# Fitting a minibinder to a MerR-family regulator

Our target was a MerR-family DNA-binding transcriptional regulator from Lactobacillales, or possibly one domain of it: MNIKEAAEKTGLSNDTIRYYERIGLIMPVARKENHLRDFNERNIRQLDFAKTMRNAGMSVERLREYVGMVFEDDPETIPARKALLIEQAEEMQERIDKMQAAHDHLLYKVENYESHMRKAEDDLEKEK

And here is the 74-residue minibinder we started from: STAGKMEDTLAIIAYYQRKIRRIRASGDRSEDARDRLQDAIYLLQKYQRKYRALVEQYKRELSGEGPGAAAALQ

Folding the sequences together gives this model.
Amino acid sequence: MNIKEAAEKTGLSNDTIRYYERIGLIMPVARKENHLRDFNERNIRQLDFAKTMRNAGMSVERLREYVGMVFEDDPETIPARKALLIEQAEEMQERIDKMQAAHDHLLYKVENYESHMRKAEDDLEKEK
Amino acid sequence: STAGKMEDTLAIIAYYQRKIRRIRASGDRSEDARDRLQDAIYLLQKYQRKYRALVEQYKRELSGEGPGAAAALQ
Repeated sequence: MNIKEAAEKTGLSNDTIRYYERIGLIMPVARKENHLRDFNERNIRQLDFAKTMRNAGMSVERLREYVGMVFEDDPETIPARKALLIEQAEEMQERIDKMQAAHDHLLYKVENYESHMRKAEDDLEKEK
Repeated sequence: STAGKMEDTLAIIAYYQRKIRRIRASGDRSEDARDRLQDAIYLLQKYQRKYRALVEQYKRELSGEGPGAAAALQ
């Protein structure tokens, strides 16, 4: 498929797709005889992965490391690939835990806010 | 776990050690090859520093000094 179709499928702009390829966030895309990019389903999955990981806070450096290992297509790199993904997942889990704690605290404040307002109403009634 | 992170870090170190050897053995003296070599050396050193820090954390956990460490007194 051409770059316009890839952009439609991934929700990325043409410029973002070209940038991702240029800086190594995806593997090089094959070219047609007219030198235009020819995206296949693997290319689309790589674009979706890169988009998702970048939106989730994975650094350009780590994504490039991972893509570079995959591009080498050498089974000996599999332990290192897994180690990179595990490290990223652990960092994401730490952020999720912090967000969960903040979310729980907000709900606690909402619950106590209502209880606080109810107590204030009761106190006013007792001032007869 | 700290031990699991040490094992994972060693796998990444081994990858960059091999990459450096391959680039040097290739005889490629292009600017691109020099940049790839410099990047690999930087990343190797980064993961070696991480590994040394993990070793120190592991030692602290065995002595009961680190966060989340439990004294293994029985």

Let's begin with the site, which was largely helical and rich in glutamate. Target residues M69, P79, A80, A83 and L84 offered a nonpolar patch, while E61, E65, E72, E76 and E87 supplied negative charge. The binder laid its first helix across the patch, and its second helix faced target E61, E65 and E87.

Every structure here, and every gain, loss or tie, was computed rather than measured. Each step started from the best design up to that point, which I'll call the working design.

## 1. Y15W and R18I

We start on the binder's first helix. Y15 rested against target M69, T77 and A80 and hydrogen-bonded to E72, while R18 engaged both the charge and the backbone of target E76.

What this pair of changes did to predicted binding was weaken it severely. No reliable bound arrangement emerged. A bulkier ring or a lost salt bridge could have been responsible, and we cannot separate them. Both changes were discarded.

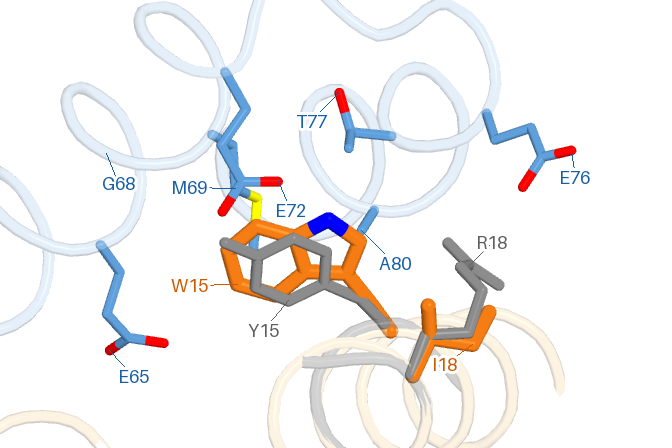
Y15W and R18I overlaid on the earlier pose near target M69, E72 and E76, with old side chains gray, new ones orange and target residues blue. Throughout, dashed lines are the polar contacts of just the one model drawn; the description keeps to bonds found in a majority of the models.

## 2. D8M

Binder D8, earlier in the same helix, touched target A83. Swapped into the working design, D8M did not appreciably alter predicted binding.

Methionine kept that contact and also reached target I86, but the extra nonpolar surface apparently bought little. Aspartate stayed.

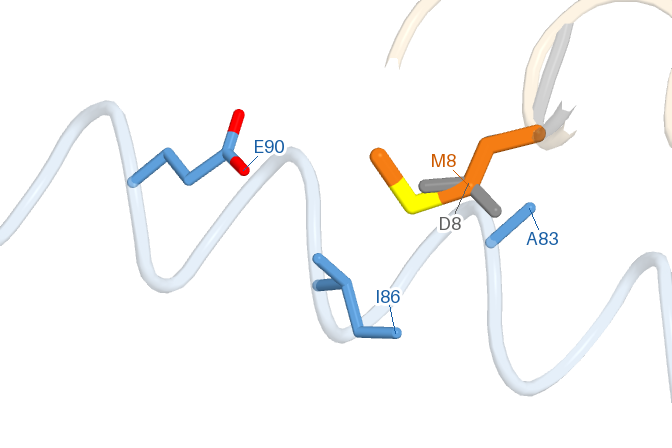
D8M beside target A83, I86 and E90.

## 3. K46E

Now to the second helix, where binder K46 formed salt bridges with target E61 and E65. Engineered into the working design, K46E loosened modelled binding.

The variant could not be placed with confidence. Presumably, a carboxylate facing those glutamates turned attraction into repulsion. Lysine was retained.

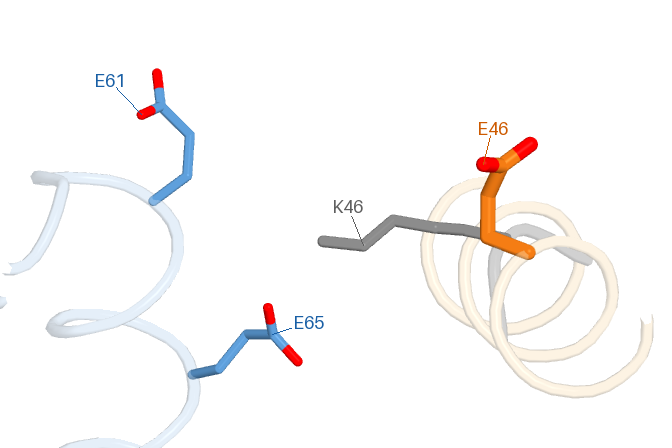
K46E with target E61 and E65.

## 4. L43Y

About a turn away, binder L43 lay against the same target residues, E61 and E65. What L43Y did to computed binding was weaken it.

Yet tyrosine preserved the packing and added a hydrogen bond to target E61, so the contacts don't explain the loss. Notice that an extra hydrogen bond need not improve a design. Leucine stayed.

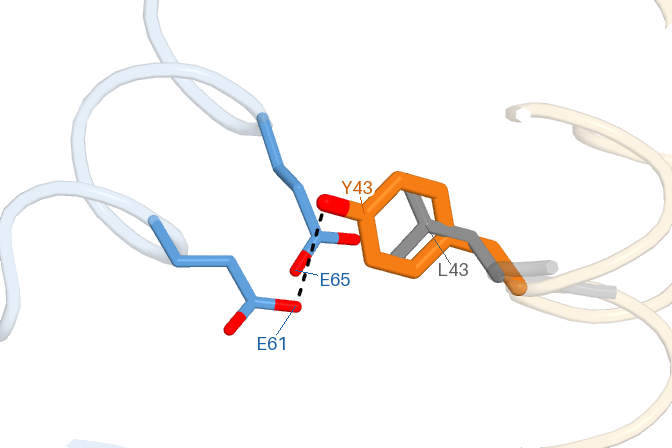
L43Y next to target E61 and E65.

## 5. K46H

Back at binder K46, the charged partner of target E61 and E65, the next change was to histidine. Swapped in, K46H badly impaired predicted binding.

There was no trustworthy complex to inspect. Histidine is shorter than lysine and mostly neutral, so this result, together with K46E, suggested that the position needed a positive charge with some reach. The change was dropped.

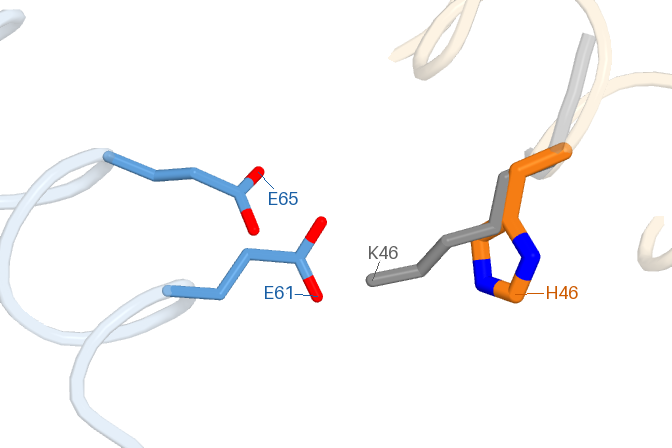
K46H superimposed on the earlier pose, with target E61 and E65.

## 6. A11F

Binder A11, on the first helix, made contact with target P79. Built into the working design, A11F sharply loosened modelled binding.

The binder's placement became uncertain. My inference is that a large, rigid ring fitted poorly so close to the target helix. The starting design stood.

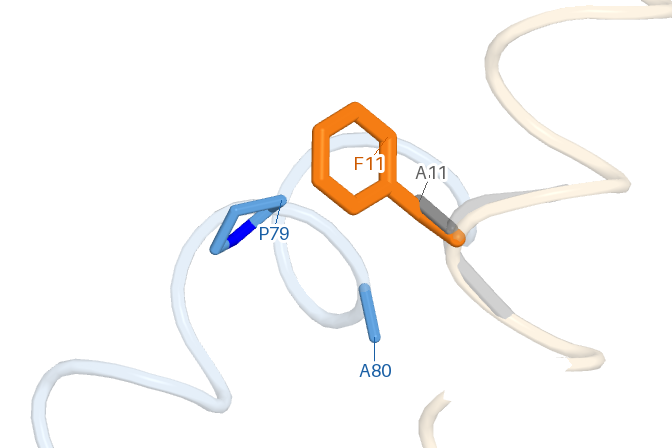
A11F laid onto the earlier pose beside target P79 and A80.

## 7. Y15S and K46H

This step involved both helices. Binder Y15 covered target M69, E72, T77 and A80, and binder K46 paired with target E61 and E65. What the changes did to predicted binding was weaken it greatly.

No convincing complex was found, and neither change was kept. K46H had been very damaging alone, so we learned little about the serine.

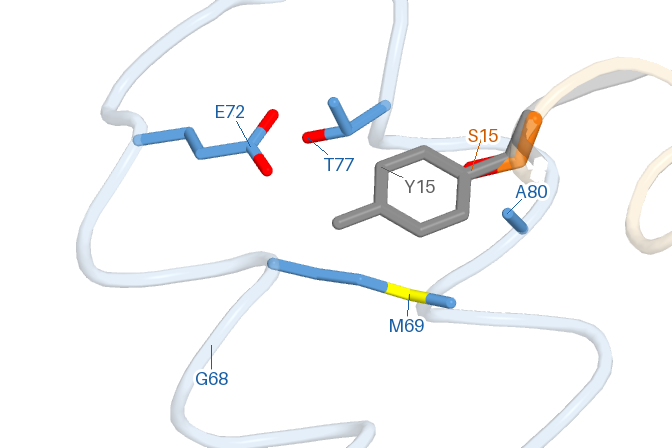
Y15S overlaid on the earlier pose among target M69, E72, T77 and A80.

## 8. K50L

Farther along the second helix, binder K50 made a salt bridge with target E87. Swapped into the working design, K50L severely impaired computed binding.

The bound geometry was left unresolved. Leucine cannot pair with a carboxylate, and it probably left target E87 facing a greasy surface. Lysine remained.

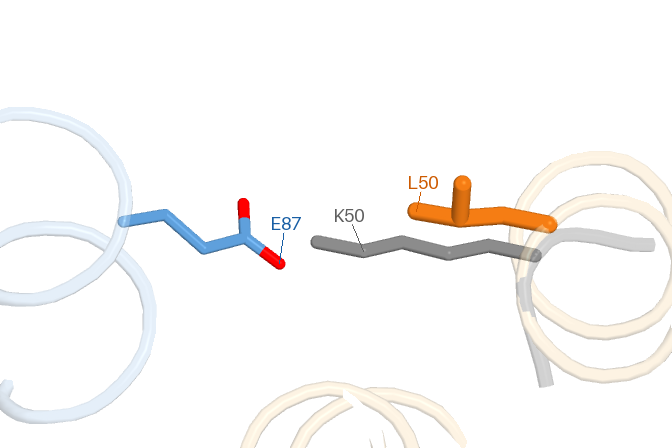
K50L with target E87.

## 9. D8T and A11I

On the first helix, binder D8 touched target A83, and binder A11 touched target P79. Engineered in together, D8T and A11I tightened predicted binding, and this became the working design.

T8 reached target A83 and I86, while I11 spread over target P79, A80 and A83. Elsewhere, binder K5 gained a salt bridge to target E94, although binder I12 lost touch with target A80 and binder Y16 with target M69. Compact, branched side chains plausibly fitted this patch better than phenylalanine had at position 11, but neither change was tested alone.

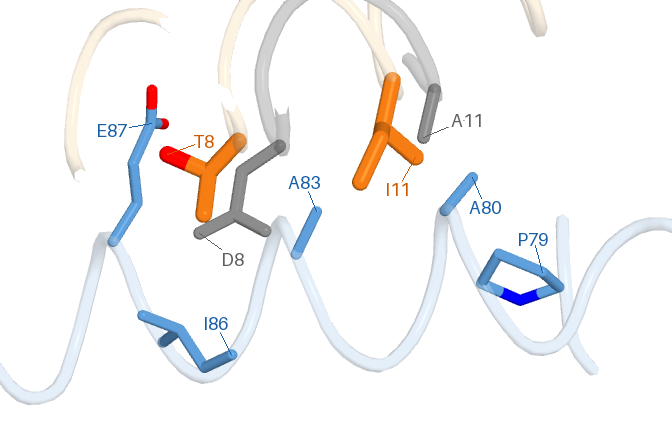
D8T and A11I along target P79, A80, A83 and I86.

## 10. Y16N

Binder Y16, on the first helix, leaned on target E65 and hydrogen-bonded to it. What Y16N did to modelled binding was weaken it drastically.

No dependable pose remained. Asparagine can donate a hydrogen bond too, but it was probably too short to deliver it here, and it has no ring to pack. Tyrosine stayed.

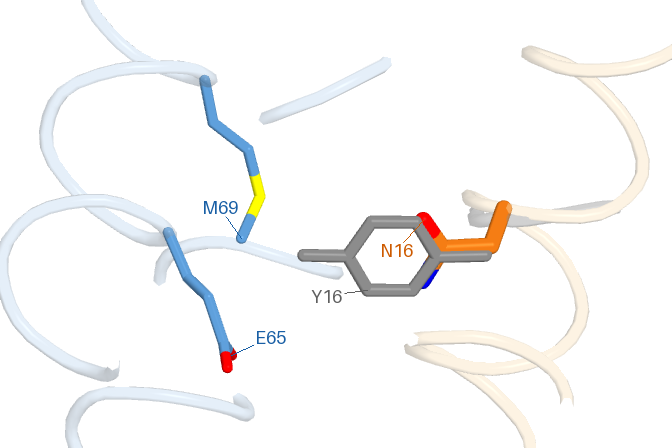
Y16N near target E65 and M69.

## 11. Y15Q

Next door, binder Y15 still sat on target M69, T77 and A80, with its hydrogen bond to E72. Swapped into the working design, Y15Q impaired predicted binding.

Glutamine reached target M69, T77 and A80 but lost E72. Binder Y16 regained target M69 and binder R18 the backbone of target E76, while binder L43 slipped off target E61. The tyrosine's broad ring and its bond to E72 seemed to matter more than those gains, and it was kept.

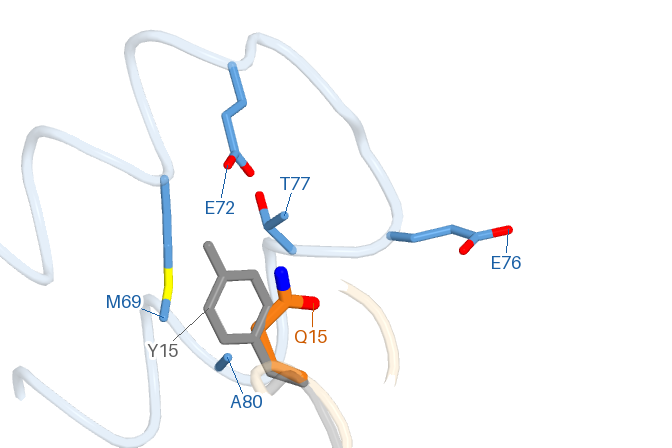
Y15Q among target M69, E72, T77 and A80.

## 12. Y15S, R18E and L43I

Here binder Y15 occupied its patch around target M69 and E72, R18 paired with target E76, and L43 lay against target E61 and E65. Engineered in together, the three changes greatly loosened computed binding.

The variant had no clear placement and was set aside. Losing the ring and pointing an acid toward target E76 are both plausible causes, though we cannot apportion the blame.

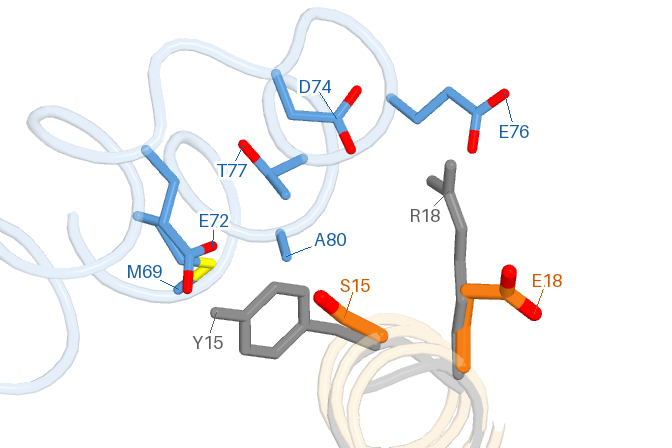
Y15S and R18E with target M69, E72, D74 and E76.

## 13. R18K

Now take binder R18 alone, with its salt bridge to target E76. What R18K did to predicted binding was leave it about as it was.

Lysine made the same salt bridge, suggesting that positive charge mattered more here than the shape of the group carrying it. The working design kept arginine.

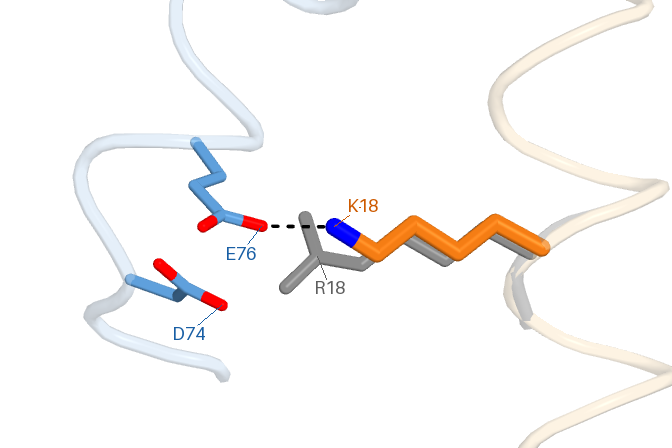
R18K beside target D74 and E76.

## 14. Y15N, Y16R and L43V

Binder Y15 contacted target M69, E72, T77 and A80, Y16 bonded to target E65, and L43 touched target E61 and E65. Swapped in as a set, these changes heavily impaired modelled binding.

No credible interface could be read. Replacing either tyrosine had already hurt, so losing both was a likely cause, with valine's share unknown. None was carried forward.

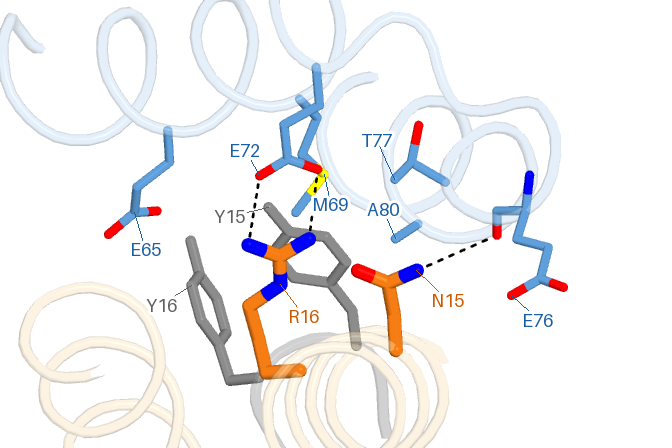
Y15N and Y16R near target E65, M69, E72 and A80.

## 15. R22K, D39E and Y47H

By now, binder R22 on the first helix paired with D74 in a target loop. On the second helix, D39 had no steady partner, and Y47 lay against target E65 and hydrogen-bonded to it. Engineered into the working design, the three changes tightened predicted binding, and all were adopted.

K22 paired with target D74 and E76, E39 formed a salt bridge to target R64, and H47 kept the hydrogen bond to target E65 without the packing. Binder Y42 also picked up packing and a hydrogen bond with target E61, and binder Y16 regained target M69. Glutamate's extra length may have brought R64 within reach, but the credit belongs to the set.

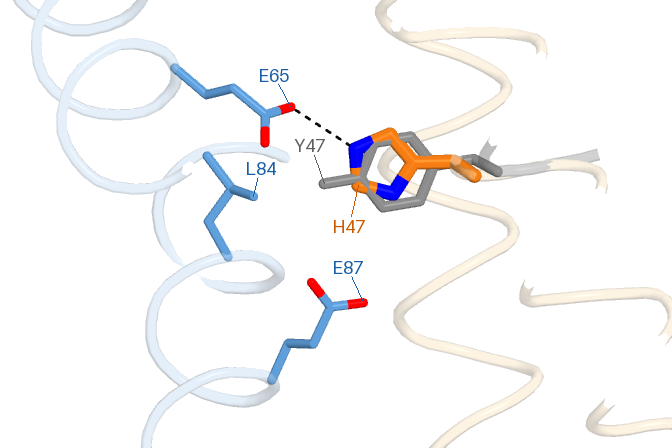
Y47H with target E65, L84 and E87.

## 16. H47R

The binder's new H47 was hydrogen-bonded to target E65. What H47R did to computed binding was strengthen it, and arginine joined the working design.

R47 formed salt bridges with target E65 and E87. A long, positive side chain spanning those acids apparently outweighed the costs: it sat near the like charge of target R62, binder K19 and K22 lost their respective salt bridges to target E72 and E76, and binder Y16 left target M69.

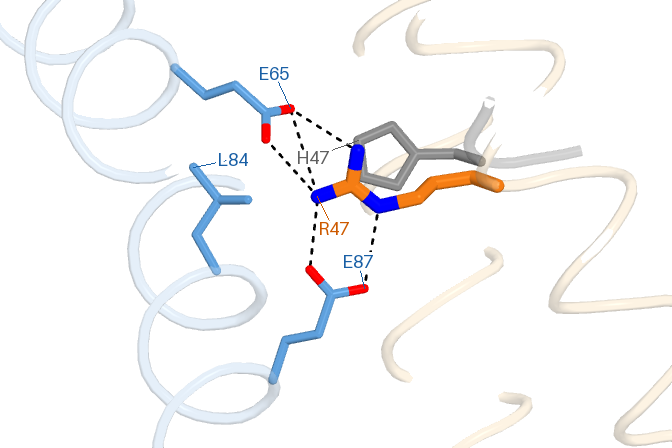
H47R among target E65, L84 and E87.

## 17. K50N

Binder K50 now shared target E87 with binder R47. Swapped into the working design, K50N impaired predicted binding.

Asparagine found no lasting partner. Binder I12, K19 and K22 gained contacts with target E87, E72 and D74, respectively, but evidently these did not compensate. As with leucine, losing the salt bridge was the likely problem, and lysine stayed.

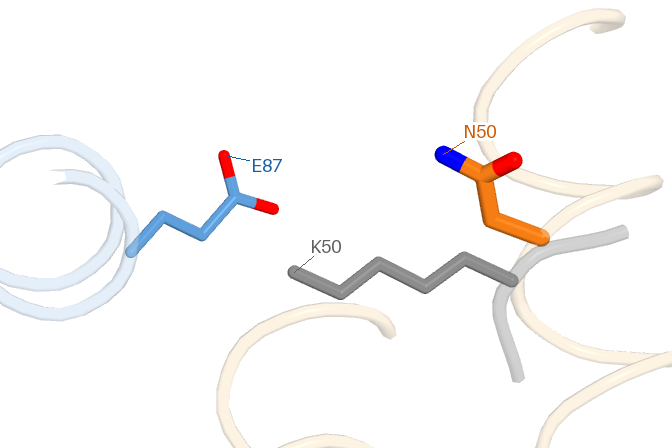
K50N beside target E87.

## 18. I11F and K19E

On the first helix, binder I11 covered target P79, A80 and A83, while K19 only grazed target E72. Engineered in together, I11F and K19E loosened modelled binding.

Phenylalanine touched only target P79, and E19 put negative charge near target E72. Poorer packing, repulsion or both could explain the result. Neither change was kept.

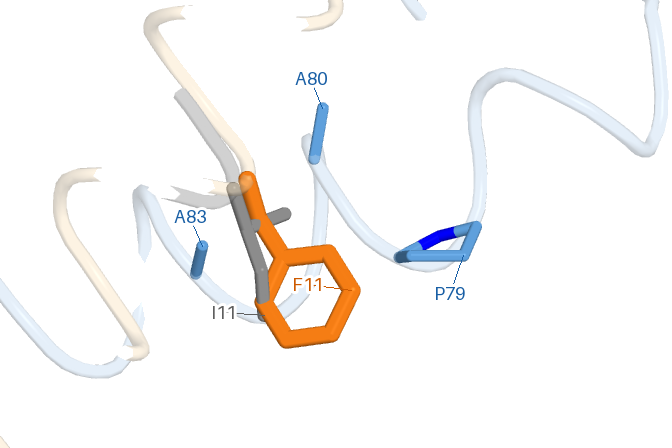
I11F with target P79, A80 and A83.

## What this target wants from a binder

The best design was the one from step 16, carrying D8T, A11I, R22K, D39E and Y47R, and it was predicted to bind far better than the start.

Here is its sequence: STAGKMETTLIIIAYYQRKIRKIRASGDRSEDARDRLQEAIYLLQKRQRKYRALVEQYKRELSGEGPGAAAALQ

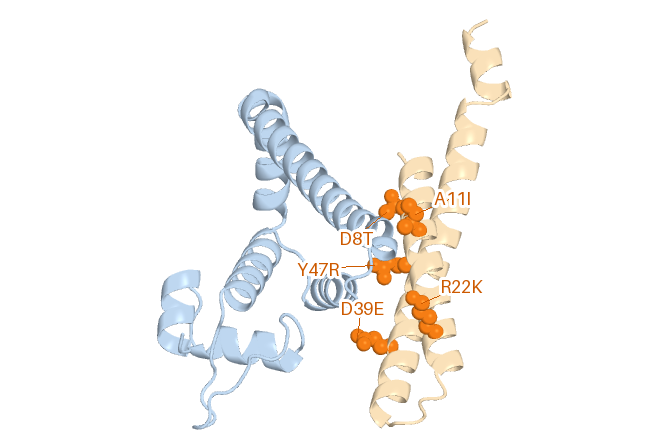
The whole final complex, with the target pale blue, the binder pale orange and side chains that differ from the start as orange spheres.

So what should you take away? On the binder's first helix, the predictions favored tyrosines at 15 and 16, combining packing with hydrogen bonds to target E72 and E65, respectively. They also favored threonine at 8 and isoleucine at 11, as a pair, against the target surface from P79 to I86. At 18, either arginine or lysine served.

On the second helix, they favored long, positive side chains at 46, 47 and 50, facing target E61, E65 and E87, with leucine preferred over tyrosine at 43. Glutamate at 39, opposite target R64, belonged to a favorable set but was never tested alone.

The predictions argued against replacing the binder's tyrosines at 15 or 16, putting phenylalanine at 11, removing the positive charge at 46 or 50, and pointing acids at the target's glutamates. They favored a snug fit on the nonpolar patch, with positive charges long enough to reach the acids around it.